# Exploring a nanobody interface with TsaE

The surface this nanobody covers combines aromatic side chains on a helix and two strands, a second helical stretch, and loops rich in small or polar residues. It belongs to TsaE, a tRNA threonylcarbamoyladenosine biosynthesis protein from Campylobacterales.

Target sequence: MVKKFKVTKQVIPKAISEILAIINSSNGIILLEGDLASGKTTFVKEFVKYFGVEDDVTSPTFSIQHIYGTFIYHYDIYQKSVDEFIHLGLFDMLSEPGYHLIEWANQELAKLLKLYGFKFYHLKITAPEDSYRIYQVSDEWQH

Starting nanobody (VHH): DVQLVESGGGLVQPGGSLRLSCAASESIFNSTALAWYRQGPGEQRELVAVILFGDVKFYADSVKGRFTISRDNAKNMVYLLMSNLRPEDTAVYYCNRPGEDPWGQGTQVTVSS

Predicted structure:
């Protein structure tokens, strides 16, 4: 399935509520795709805020993982290859219950997750204009 | 537009137990999450426990192993069983759905010898 949301910052919480309903599970892997400054980290910030977690969100570009509220896991694979993340224990990390938000995800990661039996969702964020974003959510990696 | 009403707070000694209840005004719309929050004196409101789809539960580190969240969808109830209570657990406790307004009045829990 594929579902699109036109979002401004004010309506991101409603989009998060809809995405959580689509996941319909206590365990969800969300692969975030988008160009630089598209709003990937903003999505993570709003996701954490949605649950009332007060932790400061920063991209884990130079670390493996940031954890918020004990159940929200945040990753950034921009600086490392997928293979490097696997060697650092990515699959063990993704096995923890909760929501796993992976910035700079790509089709290579999606294929490996499917091969190893991990269910994931692809969130593609595009910015047709500065005033809004399009969130496209699917249960497969969309080309 | 579910309204949630907290109850069951009180004064307890350290090491004691309490069970908080949260009554929902409508049938359960819970497809994602229900949560307990608390706000201590001079502090910001913080997430204490969340119960997700399939009754999977997560807790703040400060209460893990001592508190248990549960729900009864047939009765539109959410519970927080608190054991081995400590003075730092003193707070007004609130029940809500993540991302939702408004907040209820809360129920006061005071842990003092």
């Amino acid at each position: 399935m594929v579902k699109k949301f036109k979002v401004t910052k004010q309506v991101i919480p409603k989009a998060i509520s809809e995405i959580l309903a689509i996941i319909n599970s206590s365990n969800g892997i969300i692969l975030l795709e988008g160009d630089l400054a598209s709003g990937k980290t903003t999505f993570v910030k709003e996701f954490v805020k949605y649950f009332g977690v007060e932790d400061d969100v920063t991209s884990p570009t130079f670390s493996i993982q940031h954890i918020y509220g004990t159940f929200i896991y945040h990753y950034d694979i921009y600086q490392k290859s997928v293979d490097e993340f696997i060697h650092l224990g990515l699959f063990d990390m993704l096995s923890e219950p909760g929501y796993h938000l992976i910035e700079w995800a790509n089709q290579e990661l999606a294929k490996l997750l499917k091969l190893y039996g991990f269910k994931f969702y692809h969130l593609k964020i595009t910015a047709p204009e500065d005033s809004y974003r399009i969130y496209q959510v699917s249960d497969e990696w969309q080309h | 537009d579910v309204q949630l009403v907290e109850s069951g707070g009180g004064l307890v000694q350290p090491g004691g137990s309490l069970r908080l209840s949260c009554a929902a005004s409508e049938s359960i719309f819970n497809s994602t999450a229900l949560a307990w929050y608390r706000q201590g004196p001079g502090e910001q409101r913080e997430l204490v426990a969340v119960i997700l789809f399939g009754d999977v539960k997560f807790y703040a580190d400060s209460v893990k192993g001592r508190f248990t969240i549960s729900r009864d969808n047939a009765k539109n109830m959410v519970y927080l069983l608190m054991s081995n209570l400590r003075p730092e657990d003193t707070a007004v406790y609130y029940c809500n759905r993540p991302g939702e307004d408004p907040w209820g009045q809360g129920t006061q829990v005071t842990v003092s010898s």

Numbering is sequential along each chain and follows no antibody scheme. Every structure here, and every gain, loss or lack of change, is computed rather than measured.

At the start, the binder's L47, V50 and F58 gather around target F71, while its L52 and P98 rest on target F51. Each step modifies the baseline, meaning the best design so far.

## Step 1: P98R

What happens when a proline in CDR3 becomes a long, positively charged arginine?

Prediction: The variant ranks lower, and the baseline stays.

Binder P98 lays its compact ring against target F51. With arginine, the complex cannot be modelled reliably, so there are no new contacts to compare. A flexible, charged side chain may be a poor substitute on this aromatic patch.

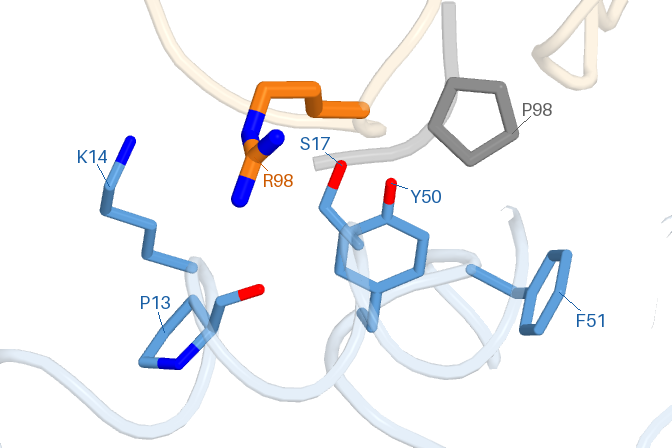
P98R overlaid on the earlier pose near target S17, Y50 and F51, with the old side chain gray, the new one orange and target residues blue. Only one of the repeated predictions is pictured each time, with dashes for its possible hydrogen bonds; only those that persist from model to model count as bonds in the text.

## Step 2: T32I and G99A

How does the design respond to isoleucine in CDR1 and alanine in CDR3?

Prediction: The pair is predicted to strengthen binding and becomes the baseline.

Binder T32 only grazes target L20, whereas I32 sits against target S17 on the same helix. Binder G99 hardly reaches target Y50, but A99 packs against it and forms a backbone-to-backbone hydrogen bond with it. Binder P98 loses its contact with target F51. The added nonpolar surface and hydrogen bond plausibly outweigh that loss, though neither substitution can be credited alone.

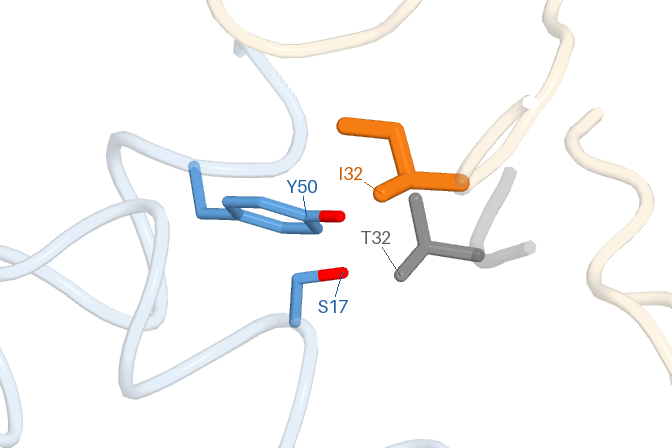
T32I beside target S17 and Y50, with the old binder overlaid on the new pose.

## Step 3: V56A and D101G

What comes of shortening a CDR2 valine while removing an acidic side chain from CDR3?

Prediction: This combination is computed to be favorable, and both substitutions carry forward.

Binder V56 lies against target S25 and S26, while A56 just brushes S26. Binder position 101 has no lasting target contact before or after.

Elsewhere, binder L47 gains packing and a backbone-to-backbone hydrogen bond with target G52, and binder L52 reaches target S26. In exchange, binder I32 leaves target S17, and target F51 loses its hydrogen bond from binder Y37 and its packing with binder V50. The interface seems to resettle, but which substitution helps is unclear.

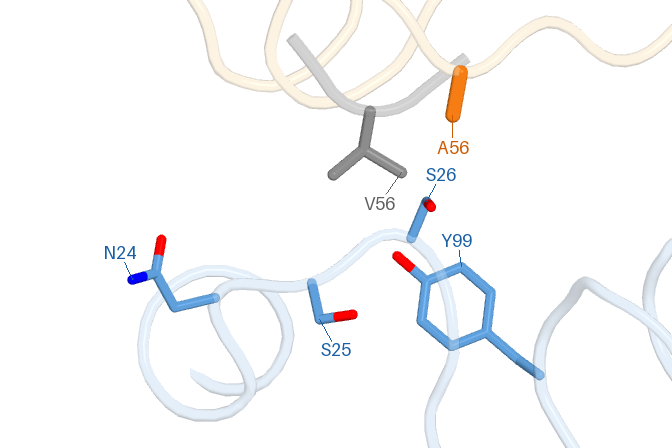
V56A near target N24, S25, S26 and Y99.

## Step 4: A56I and F58D

What if CDR2 takes a bulkier residue at 56 and an aspartate at 58?

Prediction: Predicted affinity falls sharply, so neither substitution is kept.

In the baseline, binder A56 skims target S26, and binder F58 covers target F71, P97 and G98. The variant has no trustworthy pose. Replacing an aromatic ring with a charge on this nonpolar patch is a likely cost, although isoleucine could also crowd the target's serine loop.

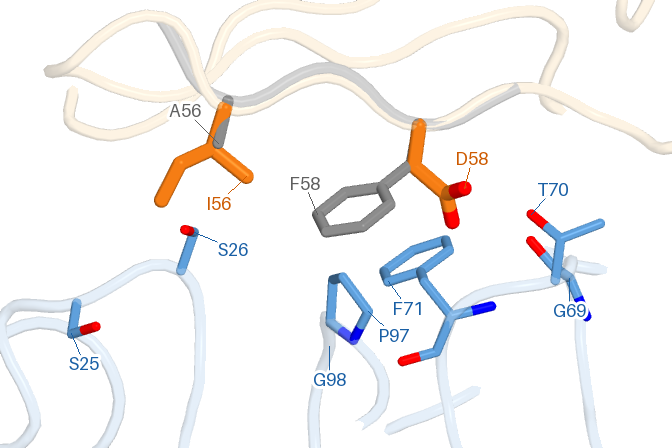
F58D and A56I overlaid on the earlier pose, near target S25, S26, F71, P97 and G98.

## Step 5: F29A

Does it matter if a CDR1 phenylalanine is cut back to alanine?

Prediction: The substitution is predicted to be advantageous and joins the baseline.

Neither F29 nor A29 in the binder holds a steady contact with the target. However, binder I32 gains target L20, binder L52 gains target F71, and binder Y37 recovers its hydrogen bond to the backbone of target F51. Binder L47 stops packing on target F51 and G52, and binder D61 leaves target T70. The benefit appears indirect, perhaps arising from how CDR1 settles.

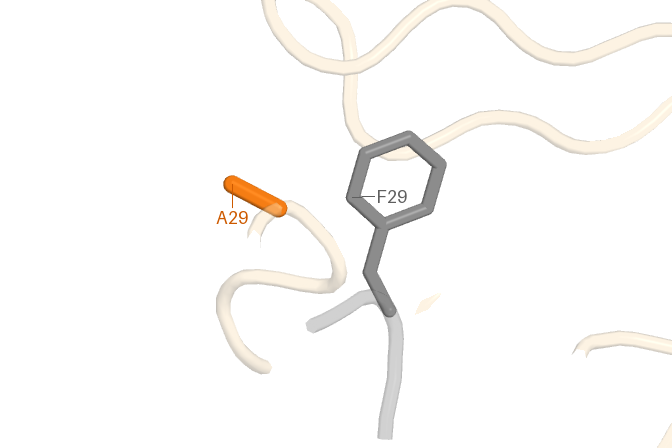
F29A with the old binder overlaid on the new pose and no target residue near enough to draw.

## Step 6: I32P and A99G

How do proline at 32 and a return to glycine at 99 compare with the baseline?

Prediction: They rank far lower and are dropped.

Binder I32 rests on target L20 and A21, whereas P32 meets target S17 instead. Binder G99 keeps the backbone hydrogen bond to target Y50 but lacks alanine's packing there. Binder L52 also loses target S26, F51 and F71. Reduced packing and altered loop flexibility may both contribute.

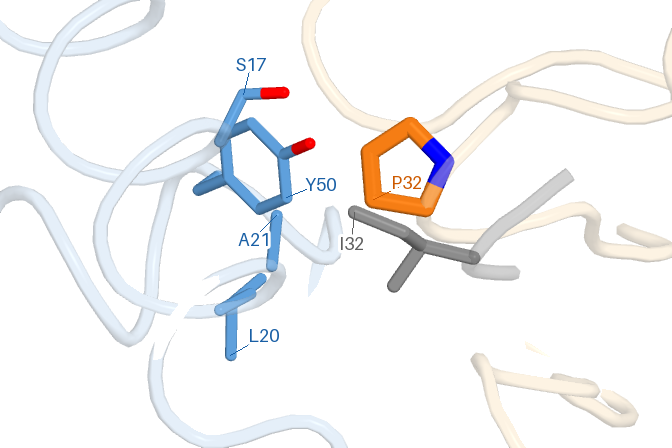
I32P with target S17, L20, A21 and Y50.

## Step 7: I32Y and Y59S

What follows when CDR1 gains a tyrosine and CDR2 trades one for serine?

Prediction: The pair is computed to be strongly unfavorable, leaving the baseline unchanged.

Binder Y32 retains target A21 but not L20. Binder S59 preserves the hydrogen bond to target T70, which uses the binder's backbone and so needs no particular side chain. Binder L52 comes away from target F51 and F71. Tyrosine may fit the target helix poorly, but losing the ring at 59 could matter too.

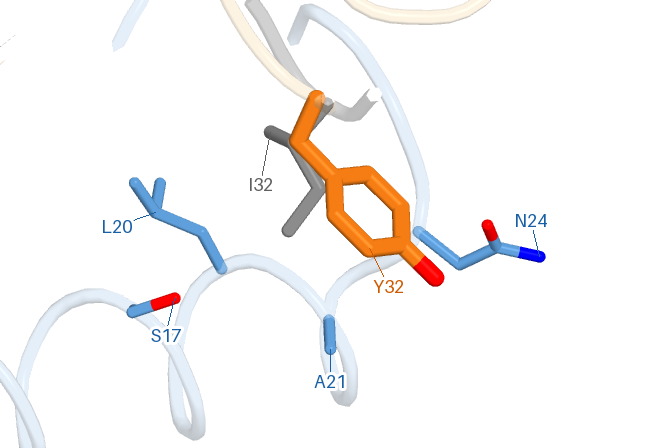
I32Y among target S17, L20, A21 and N24.

## Step 8: I32L

What is the effect of exchanging isoleucine for its isomer, leucine?

Prediction: The exchange is predicted to weaken binding, so isoleucine stays.

Binder L32 contacts target S17 and A21, where I32 contacts L20 and A21. The two side chains match in size and are similarly hydrophobic, so this single substitution points to shape. Branching close to the backbone may place isoleucine better against the helix.

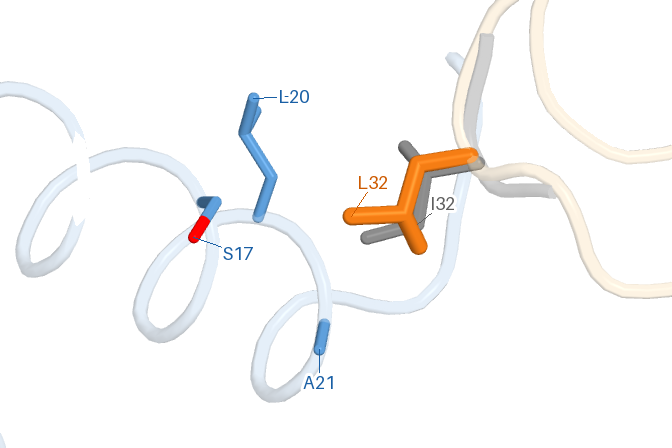
I32L alongside target S17, L20 and A21.

## Step 9: F53L and F58V

How does the design fare when two CDR2 phenylalanines become aliphatic?

Prediction: It ranks far below the baseline and is set aside.

Binder F53 normally spans target N24, S25 and S26, and binder F58 lies over target F71, P97 and G98. No dependable pose emerges for the variant. Both replacements are still hydrophobic, which suggests that a ring's breadth or flatness matters at one or both sites.

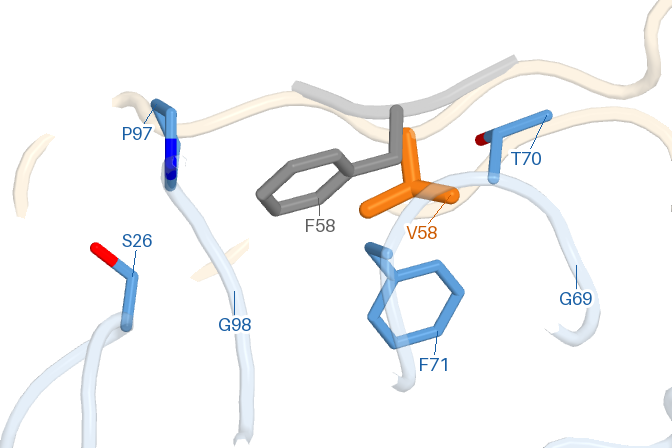
F58V overlaid on the earlier pose near target T70, F71, P97 and G98.

## Step 10: P98M and A99W

What do two larger hydrophobic side chains do in CDR3?

Prediction: They are predicted to be highly damaging and are not retained.

Binder M98 touches target Y50 and F51, as P98 does in the current baseline. Binder W99 still packs against target Y50, but the backbone hydrogen bond is gone. Binder I32 also loses target L20 and A21. The extra bulk may prevent the close approach these interactions need.

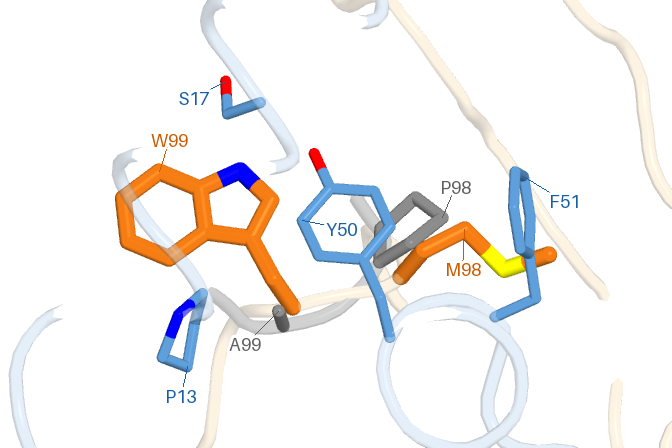
P98M and A99W with target P13, S17, Y50 and F51.

## Step 11: F53L

What does leucine at 53 do on its own?

Prediction: Predicted affinity falls steeply, and the baseline keeps phenylalanine.

Where binder F53 covers target N24 through S26, L53 only grazes N24. Binder A56 gains target S26, while binder L52 loses target F71. A flat ring can lie along even a polar loop, and leucine seems unable to match that coverage. This variant does yield a pose, hinting that F58V contributes to the lack of one in step 9.

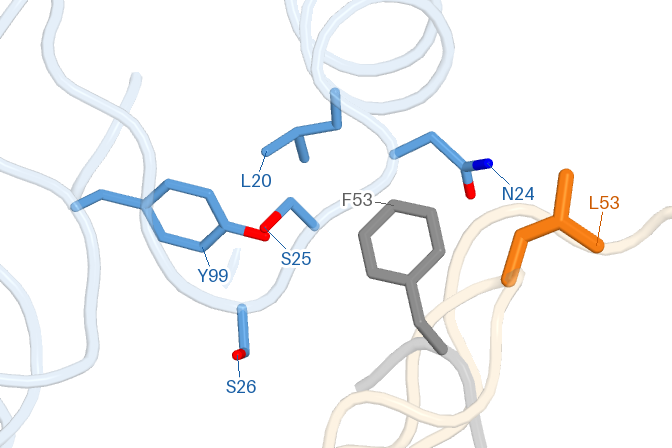
F53L beside target L20, N24, S25, S26 and Y99.

## Step 12: I32F and F53V

Suppose position 32 gains a phenyl ring while position 53 gives one up: what results?

Prediction: The combination is computed to be unfavorable, and the baseline holds.

Binder F32 keeps target L20 but loses A21, and binder V53 reaches only S25 of the target loop. Binder L52 loses target F51 and F71. Narrower coverage fits the decline, but the contacts do not explain why it is milder than with F53L alone.

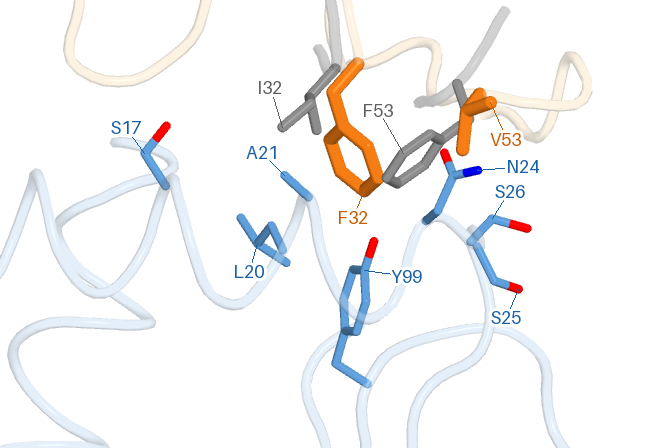
F53V and I32F near target L20, A21, N24, S25 and S26.

## Step 13: F53N and F58V

How does a polar asparagine at 53 perform alongside valine at 58?

Prediction: The pair is predicted to weaken binding greatly and is discarded.

Asparagine could in principle hydrogen-bond to target N24, S25 or S26, where binder F53 lies. The variant cannot be placed with confidence, however, so nothing supports such a bond. It also lacks the ring that covers target F71, P97 and G98, and the two effects cannot be separated.

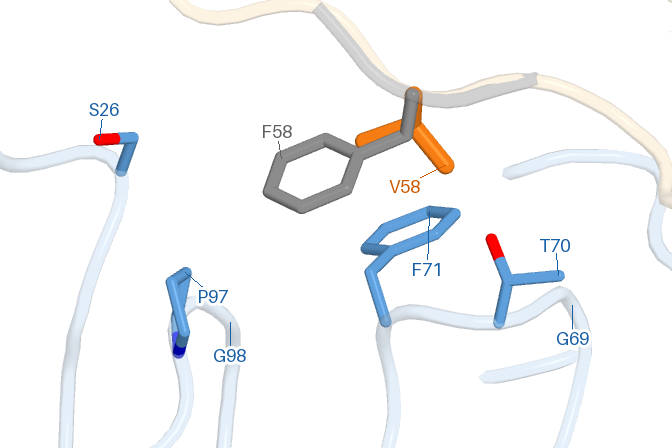
F58V superimposed on the earlier pose beside target S26, F71, P97 and G98.

## Step 14: F53W

What if position 53 stays aromatic but grows?

Prediction: Tryptophan ranks much lower and is not adopted.

The residue's footprint shifts from target N24, S25 and S26 to target A21, N24 and S25. Aromatic character alone therefore seems insufficient. The larger ring may fit the loop less well, although this modest shift does not fully explain so large a drop.

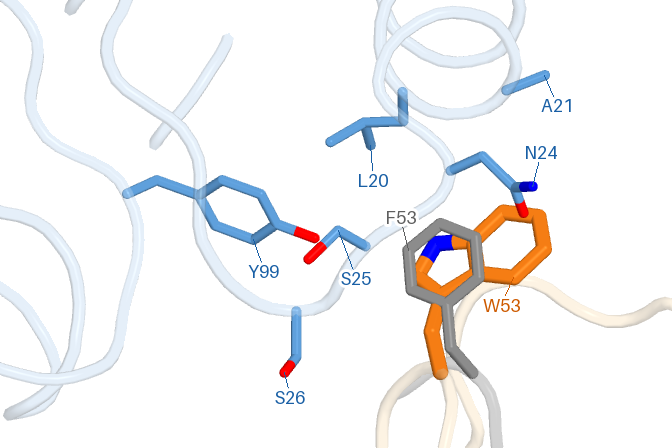
F53W with target A21, N24, S25 and S26.

## Step 15: F53L and P98R

How do leucine at 53 and arginine at 98 behave together?

Prediction: They are computed to be very unfavorable, so the baseline stands.

Binder L53 packs only on target N24, though its backbone hydrogen-bonds to target S26. Binder R98 keeps target Y50 but loses F51. Packing also disappears between binder L52 and target F51 and F71, and between binder A99 and target Y50. The new hydrogen bond apparently cannot offset these losses.

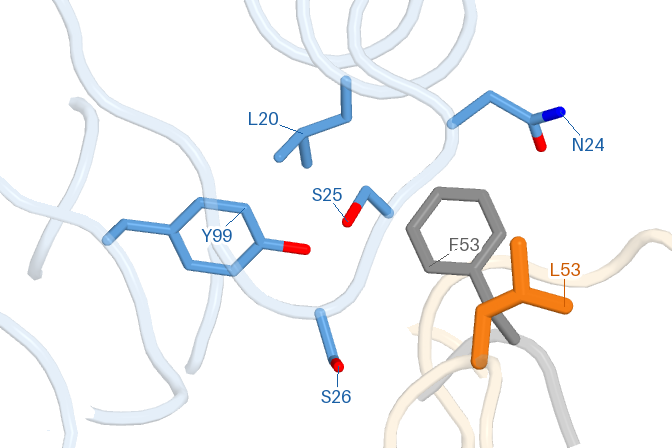
F53L near target N24, S25, S26 and Y99.

## The resulting design

The best design is the baseline set in step 5, carrying F29A, T32I, V56A, G99A and D101G. It ranks far above the start, and its interface is predicted with moderate confidence.

Final nanobody: DVQLVESGGGLVQPGGSLRLSCAASESIANSIALAWYRQGPGEQRELVAVILFGDAKFYADSVKGRFTISRDNAKNMVYLLMSNLRPEDTAVYYCNRPAEGPWGQGTQVTVSS

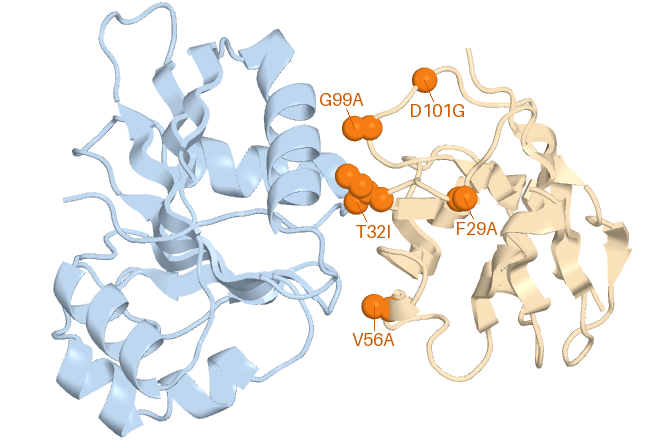
The whole final complex, with the target pale blue, the binder pale orange and side chains that differ from the start as orange spheres.

## What TsaE wants from a binder

The predictions favor a hydrophobic center, with binder L47, V50, L52 and F58 around target F71, and L52 also reaching target S26, F51 and Y99. Many lower-ranked variants loosen the hold of L52. Hydrogen bonds involving backbone atoms link binder Y37, Y59 and A99 to target F51, T70 and Y50, respectively.

Around that center, the clearest predicted preferences are isoleucine at binder position 32, against target L20 and A21, and phenylalanine at 53, along target N24 to S26. Paired substitutions also suggest keeping binder F58 over target F71, P97 and G98, and the compact binder P98 and A99 beside target Y50. Small residues at binder positions 29, 56 and 101 accompany predicted gains while making little or no contact.

The predictions argue against reshaping I32, making F53 either smaller or larger, and combinations that remove the F58 ring or bring bulk or charge to binder positions 98 and 99.